Side-chain changes in a minibinder against YbeY

The target is endoribonuclease YbeY from Aphanocapsa feldmannii.

Target sequence: MELAFCLQVAPTAPLSLPWSEAQLQKLLQLWLRSLQQHLPDARRRRNYAVSLRVVGDADIAALNREWRQRSGATDVLAFAALDDPMPWPAELAREPLDLGDMVISLETAARQARQQGWGLDQEFAWLLAHGLLHLLGWDHPDEEALGEMLSHQQGLLEMAGVVHRDEPGKVWAPEQLPLEQSCPDGHGAS

Starting minibinder sequence: MSEKVKLAEFLLEKYLEKVPSPELRAELRRLFQVVINKADEYTEEEIILIGKRIWRLIWRKVQKQ

Computed backbone of the complex, before any changes:
Amino acid sequence: MELAFCLQVAPTAPLSLPWSEAQLQKLLQLWLRSLQQHLPDARRRRNYAVSLRVVGDADIAALNREWRQRSGATDVLAFAALDDPMPWPAELAREPLDLGDMVISLETAARQARQQGWGLDQEFAWLLAHGLLHLLGWDHPDEEALGEMLSHQQGLLEMAGVVHRDEPGKVWAPEQLPLEQSCPDGHGAS
Amino acid sequence: MSEKVKLAEFLLEKYLEKVPSPELRAELRRLFQVVINKADEYTEEEIILIGKRIWRLIWRKVQKQ
């Protein structure tokens, strides 16, 4: 499996990435191999392409406002290219299947990591896995779909050596996340 | 030349303006030639979507240089 991965880190991101570009490349490739068997045949490829932008709260708030009509910062946005139904030319079957774009706010990730009582690397991996599942077509319109998505997400985190949070999961949805209410583990966090 | 061929060629020319590398320009032309050769088999909306996907593949390579 090959992955055409493009990483852009905005100058406004105030913290160092907790994972190198090479580590993120390998992690996404590992996750895609695992998830591939759960995809429709048309989406099972040897080559994928994905972009990740790491930004600060101001940048992601501007994107969220423009795209979702929500104000304020959020933790991850996913712009799924697979939502576009189209006949890809057979002559281009060797080219990567474009999954789309993810945007993560490093500032929000850092705050959520502190609230959850785990490392920024763990929170970042959680957000990345969540965004990838959305790019691949997972969603959480109800409790059953959410449970399925979180189960896959837990498996991805275990493959990365990352302990899944014990709290009610953040459900990525433009109008429902991030949740404003405190989680039990988030109370009194420094 | 059909209107769909003209659309595909127009999109190619617009994307080429954004690619500085001669090597990547040649690759963009090669991929887009598939769309141009088959333009009449697609709707205009499909040509635009396929072209966008080709563009994104090239653009990721531009950003890595």
């Amino acid at each position: 499996m090959e992955l055409a991965f493009c990483l852009q880190v905005a100058p406004t991101a105030p913290l160092s990435l907790p994972w190198s570009e090479a580590q993120l490349q390998k992690l996404l490739q590992l996750w895609l191999r695992s998830l591939q068997q759960h995809l429709p045949d048309a989406r099972r490829r040897r080559n994928y392409a994905v972009s990740l932008r790491v930004v600060g709260d101001a940048d992601i708030a501007a994107l969220n406002r423009e795209w979702r009509q929500r104000s304020g910062a959020t933790d991850v946005l996913a712009f799924a290219a697979l939502d576009d139904p189209m006949p890809w030319p057979a002559e281009l079957a060797r080219e990567p299947l474009d999954l789309g774009d993810m945007v993560i706010s490093l500032e929000t990730a850092a705050r959520q990591a502190r609230q959850q009582g785990w490392g920024l690397d763990q929170e970042f991996a959680w957000l990345l896995a969540h965004g990838l599942l959305h790019l691949l077509g997972w969603d959480h319109p109800d409790e059953e779909a959410l449970g399925e998505m979180l189960s896959h997400q837990q498996g991805l985190l275990e493959m990365a050596g990352v302990v899944h949070r014990d709290e009610p999961g953040k459900v990525w949805a433009p109008e429902q996340l991030p949740l404003e209410q405190s989680c039990p583990d988030g109370h009194g966090a420094s | 030349m059909s209107e769909k061929v003209k659309l595909a060629e127009f999109l190619l020319e617009k994307y080429l303006e954004k690619v500085p590398s001669p090597e990547l320009r040649a690759e963009l032309r090669r991929l887009f030639q598939v769309v141009i050769n088959k333009a009449d088999e697609y709707t205009e909306e499909e040509i635009i979507l396929i072209g966008k996907r080709i563009w994104r593949l090239i653009w990721r390579k531009v950003q890595k240089q």

Every structure and every effect on binding described here comes from computation, and none has been measured in an experiment.

The first mutant combines E27H and I54L, and it is predicted to bind more weakly than the starting design. Binder E27, in the second helix, lies near the like-charged target E95. Histidine removes that apparent repulsion but only grazes E95. In the third helix, binder I54 rests against target W88 and L92, and leucine keeps both partners. Leucine branches farther from the backbone than isoleucine and may fill the space less well, but the contacts show no clear defect, and either mutation could be responsible. The starting design remains the running best.

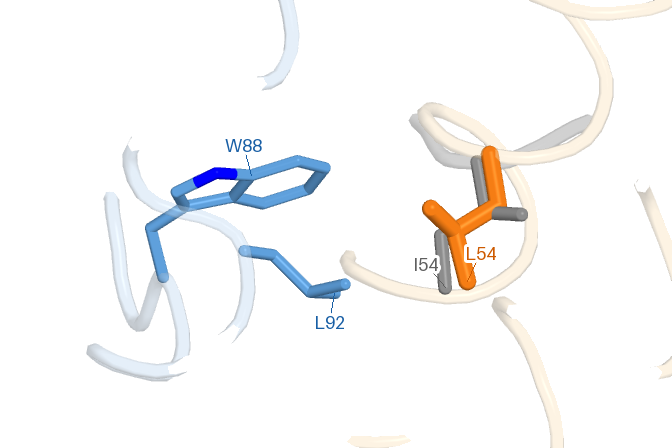
The binder's I54L mutation beside target W88 and L92, with the old side chain in gray, the new one in orange and target residues in blue. Each close-up shows one of several predicted models, with close polar atoms joined by dashes; the discussion ignores those that don't recur across predictions.

Together, L31M and V62I are predicted to boost binding. Binder L31, in the second helix, touches target E95, whereas methionine reaches both E95 and L92. Its long, flexible side chain plausibly extends the nonpolar contact with this target loop. Position 62, in the third helix, makes no lasting contact with the target as either valine or isoleucine. Elsewhere, binder R53 gains a salt bridge to target D98, and binder W59 settles against target Q8. Methionine offers the more direct explanation, though its share cannot be separated from that of I62. Both mutations enter the running best.

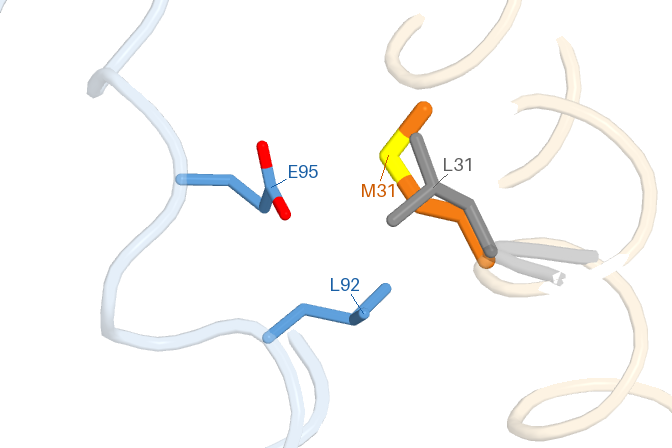
L31M on the binder, shown with target L92 and E95.

The next mutant, L57W with R60L, is predicted to bind far more weakly. In the running best, binder L57 lies against target W88 and P96. One helical turn along, R60 touches target C6, A49 and V50, donates hydrogen bonds to S51 and the backbone of G100, and forms a salt bridge with D98. The mutant cannot be placed reliably on the target, so its own contacts are unknown. Leucine can supply none of the arginine's polar bonds, and tryptophan may be too large for the space at 57. Either could account for the loss, and neither is kept.

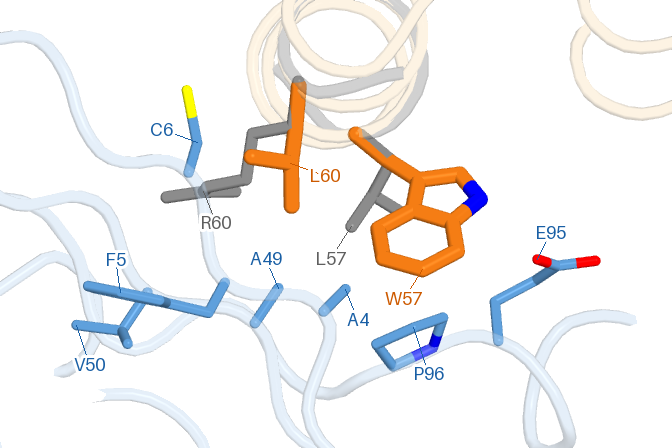
R60L and L57W laid onto the earlier design's pose, with target residues including C6, A49, V50, E95 and P96.

Pairing M31K with E46M is predicted to diminish binding sharply. Binder K31 keeps methionine's contacts with target L92 and E95 and adds a salt bridge to E95. However, the neighboring binder R30 loses its own bridge to E95, and binder K38 no longer lies against target E91, although it may still interact by charge. At position 46, in the third helix, methionine touches target P87 just as glutamate does. The lysine appears to replace an existing ion pair while bringing a charge next to the nonpolar L92, a potentially costly exchange. E46M may contribute too, and the running best is unchanged.

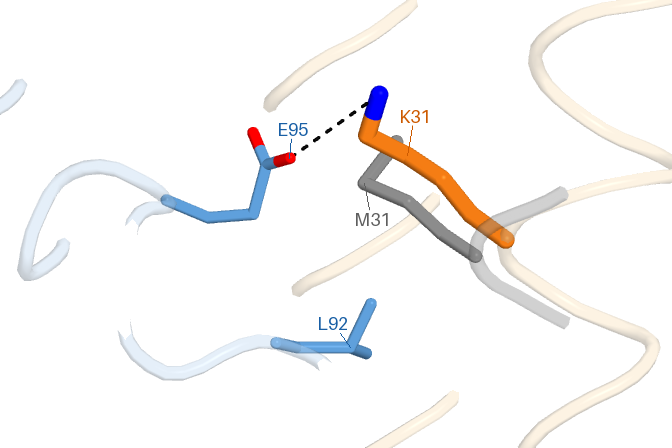
The binder's M31K mutation next to target L92 and E95.

K52Y alone is predicted to boost binding. Neither lysine nor tyrosine at this third-helix position holds a persistent contact with the target. Nearby, binder R53 loses a hydrogen bond to the backbone of target A81, and binder R56 loses its salt bridge to target D98, so the contacts do not explain the gain. Removing a positive charge from a stretch rich in lysine and arginine might steady the helix, as might an aromatic ring lying against its neighbors, but both ideas are conjecture. Y52 is carried forward.

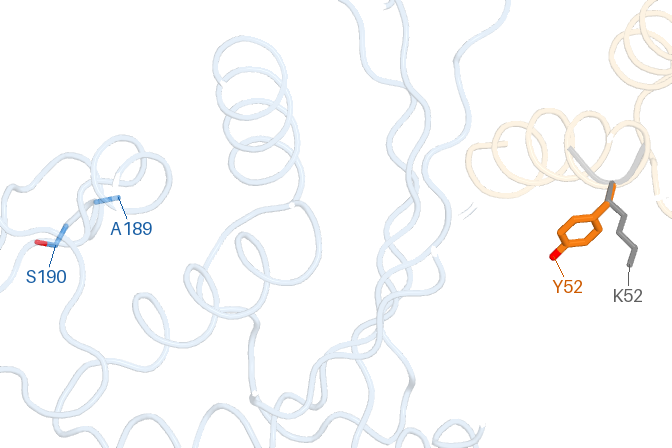
K52Y on the binder, with target A189 and S190.

With E46D and R53A, the binder is predicted to bind much more weakly. Aspartate at 46 preserves the contact with target P87. Binder R53 stretches across target A81, M86, W88 and D98 and forms a salt bridge with D98, while alanine reaches only M86 and W88. Binder R56 takes up a bridge to D98, but farther along the helix W59 loses target C6 and Q8, and R60 loses C6. The pattern suggests that the long arginine helps seat the whole third helix, although this pair of mutations cannot establish that alone. The mutant is set aside.

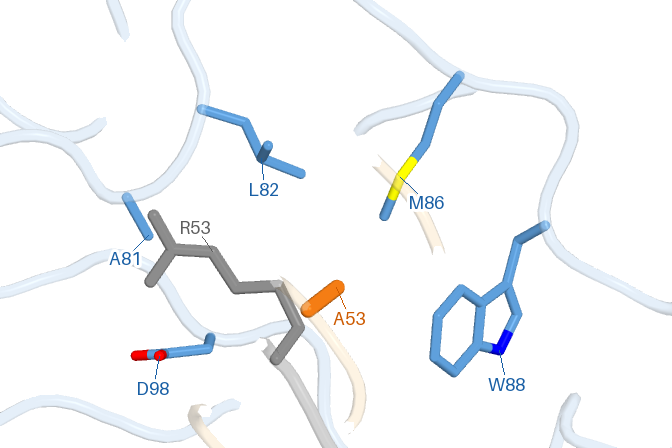
The binder's R53A mutation among target A81, L82, M86, W88 and D98.

Made on its own, E46D is predicted to boost binding. The shorter side chain retains its negative charge and still touches target P87, and binder L49 gains a contact with target M86. A more compact residue may let the start of the third helix sit closer to the target loop. This result also points to R53A as the source of the previous loss, since the aspartate is favorable without it. D46 joins the running best.

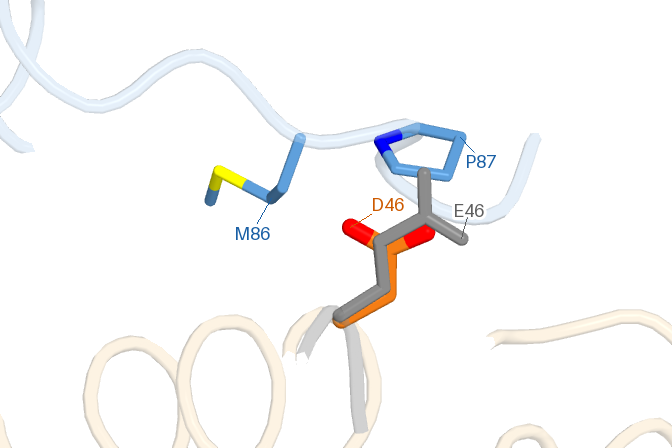
E46D on the binder, beside target M86 and P87.

I50F is predicted to diminish binding greatly. Binder I50, in the third helix, nestles among target M86, W88 and P89, and with phenylalanine there the modelling finds no dependable arrangement of the complex. Both side chains are hydrophobic, so size and shape are the likely problem. A rigid aromatic ring may not fit against a proline-rich loop that has limited freedom to make room. The running best keeps I50.

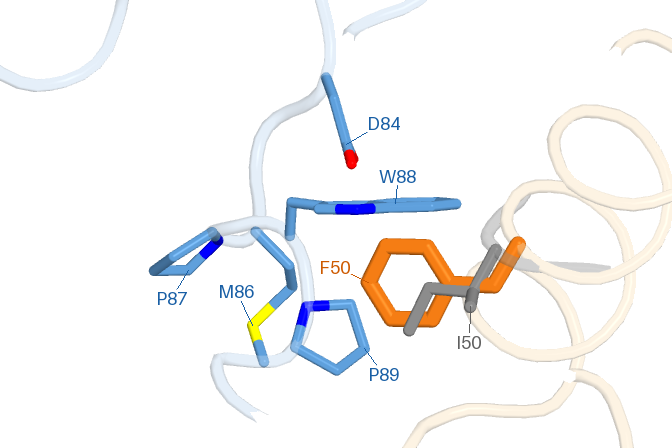
The binder's I50F mutation with target D84, M86, P87, W88 and P89.

The double mutant R53A and R56A is predicted to bind far more weakly. In the running best, binder R53 pairs with target D98 and covers the nonpolar M86 and W88, while binder R56 pairs with target D101. Alanines can form neither salt bridge, and the mutant's position on the target becomes too uncertain to read contacts from. The result agrees with the earlier loss on removing R53 and suggests that this acidic patch needs positive partners, though it does not show how much R56 contributes separately. Both arginines stay.

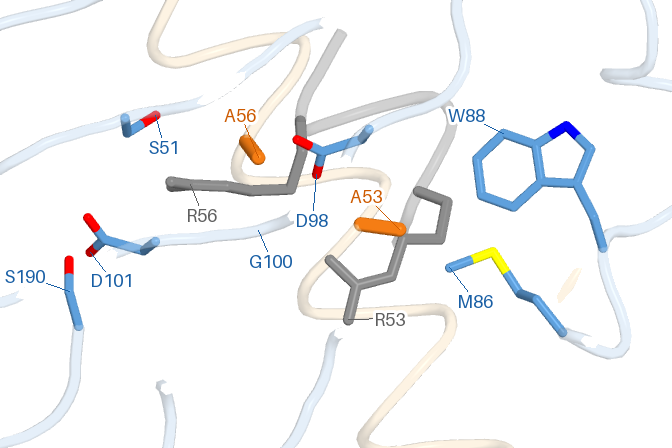
R53A and R56A on the binder, with target residues including M86, W88, D98 and D101.

For I50V combined with I54L, binding is predicted to be much weaker. Valine at binder position 50 keeps target W88 but no longer reaches M86 or P89. Leucine at 54 again touches target W88 and L92, while binder L57 loses its contact with W88. The nonpolar cluster around the target tryptophan thus appears to loosen. With phenylalanine also disfavored, position 50 seems to need something close to isoleucine's size. I54L has now appeared in two weaker mutants, however, and may share the blame. Neither mutation is adopted.

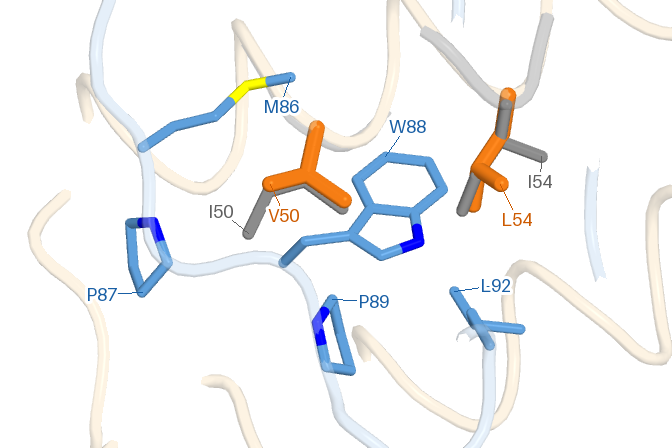
The binder's I50V and I54L mutations against target M86, P87, W88, P89 and L92.

Y15F together with M31K is predicted to diminish binding steeply. Position 15 is in the binder's first helix and has no regular contact with the target, with or without its hydroxyl group. K31 again touches target L92 and forms a salt bridge with E95, and again binder R30 loses its bridge to that glutamate. New bonds from binder R53 to the backbone of target A81 and from binder R56 to target D98 do not rescue the mutant. Two large losses with different partner mutations make the lysine the likely cause, although it is not tested alone. The running best stands.

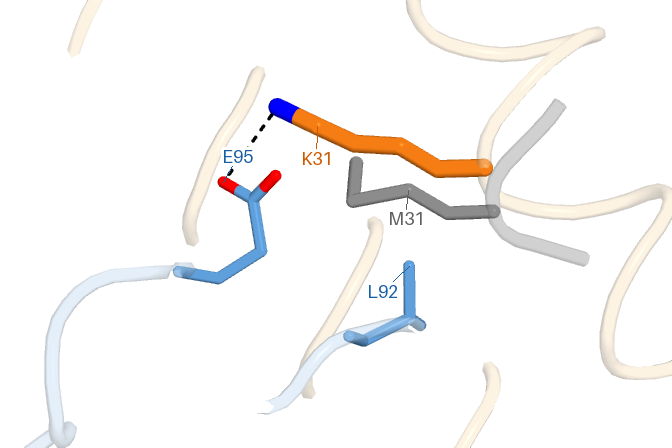
M31K on the binder, drawn with target L92 and E95.

The single mutant M31I is predicted to bind far more weakly. Isoleucine touches the same target residues as methionine, L92 and E95, and binder R53 even gains a salt bridge to target D84. Yet the bridge from binder R30 to E95 disappears, as it does with lysine at 31. Because isoleucine is uncharged, competition between charges cannot be the whole story at this position. A side chain that branches close to the backbone may displace the target loop, whereas methionine may be both pliable and nonpolar enough to suit it. M31 is retained.

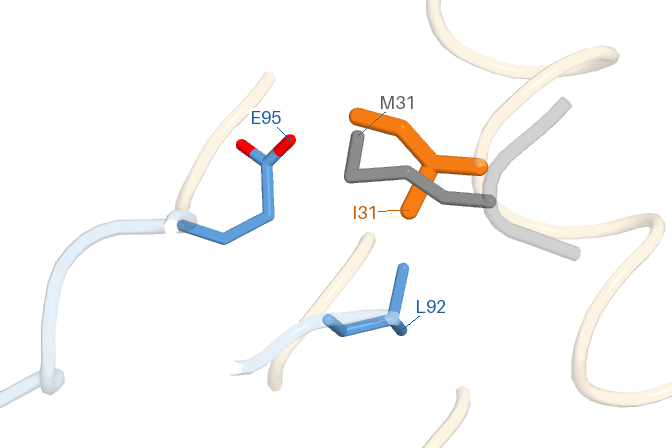
The binder's M31I mutation near target L92 and E95.

Reversing two charges with K14E and K18E is predicted to make the binder bind more tightly. Both positions belong to the first helix, and neither makes a sustained contact with the target before or after the change. The contacts therefore offer no explanation. Simple attraction is also unlikely, since the charged target residues at the interface are acidic. An indirect effect on the binder's own fold is possible. Both glutamates pass into the running best, with their separate contributions unknown.

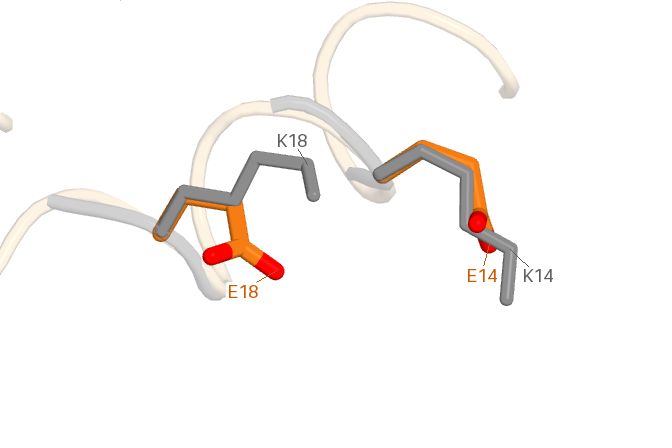
K14E and K18E on the binder, with no target residue close enough to be drawn.

Y52M is predicted to diminish binding. Like tyrosine, methionine at this position stays out of regular contact with the target. Binder R56 regains its salt bridge to target D98, and binder K64 gains a contact with target F5, so the contacts again fail to account for the outcome. Methionine is also uncharged, which suggests that tyrosine offers something beyond removal of the original lysine's charge, perhaps through its ring. Y52 stays in place.

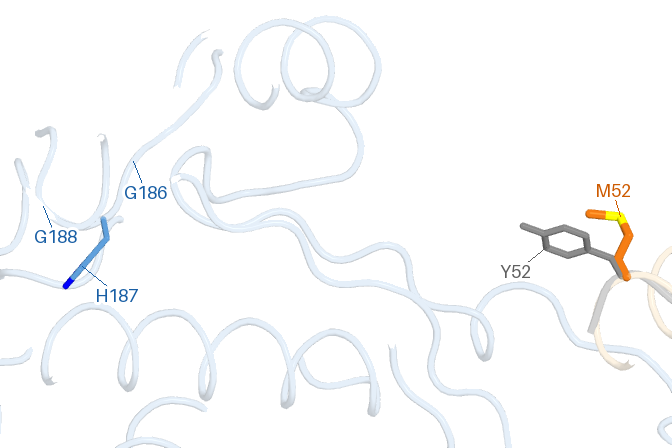
The binder's Y52M mutation with target G186, H187 and G188.

The combination of E27D and L57Y is predicted to bind much more weakly. Aspartate at binder position 27 shortens the side chain but keeps the negative charge that lies near target E95. Tyrosine puts a large ring with a polar tip where binder L57 fits against target W88 and P96. No trustworthy model of this complex emerges, so the new contacts cannot be described. The same happens in the mutant containing L57W, which suggests that aromatic residues crowd this site, though each comes with a second mutation. Neither change is kept.

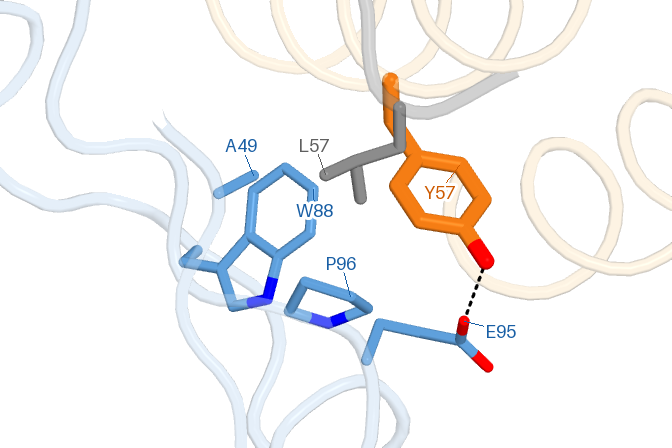
L57Y on the binder, with target A49, W88, E95 and P96.

The best design overall carries K14E, K18E, L31M, E46D, K52Y and V62I. It is predicted to bind far more tightly than the starting design, and its interface is modelled with confidence.

Final minibinder sequence: MSEKVKLAEFLLEEYLEEVPSPELRAELRRMFQVVINKADEYTEEDIILIGYRIWRLIWRKIQKQ

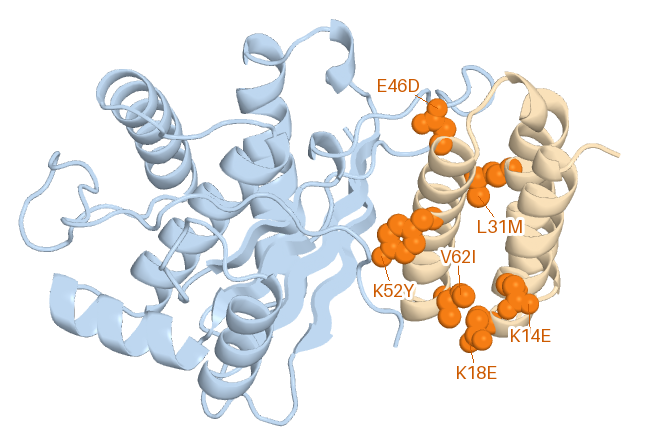
The whole final complex, with the target in pale blue, the binder in pale orange and the side chains that differ from the start as orange spheres.

Against this target, the predictions favor closely fitted aliphatic side chains along the loop that runs from target M86 to P96. Binder I50, I54 and L57 surround target W88, while M31 and V34 cover L92 and its neighbors. Isoleucine is preferred at 50 and methionine at 31. Phenylalanine at 50 and isoleucine at 31 are each strongly disfavored alone. Valine at 50, lysine at 31, leucine at 54 and aromatic residues at 57 are also best avoided, on the less direct evidence of double mutants.

Around this nonpolar center, the predictions favor long, positively charged side chains facing the target's acidic residues. Binder R53 and R60 pair with D98, R56 with D101, R30 with E95 and K38 with E91. R60 also ties the third helix to the target's strands, and every mutant that removes R53 or R60 is predicted to bind far more weakly. A short aspartate suits position 46 beside target P87. Outside the contact surface, tyrosine at 52 and the pair of glutamates at 14 and 18 are favored for reasons the contacts leave open. A new salt bridge is not enough to recommend a mutation, especially when the bridge between binder R30 and target E95 is lost along the way.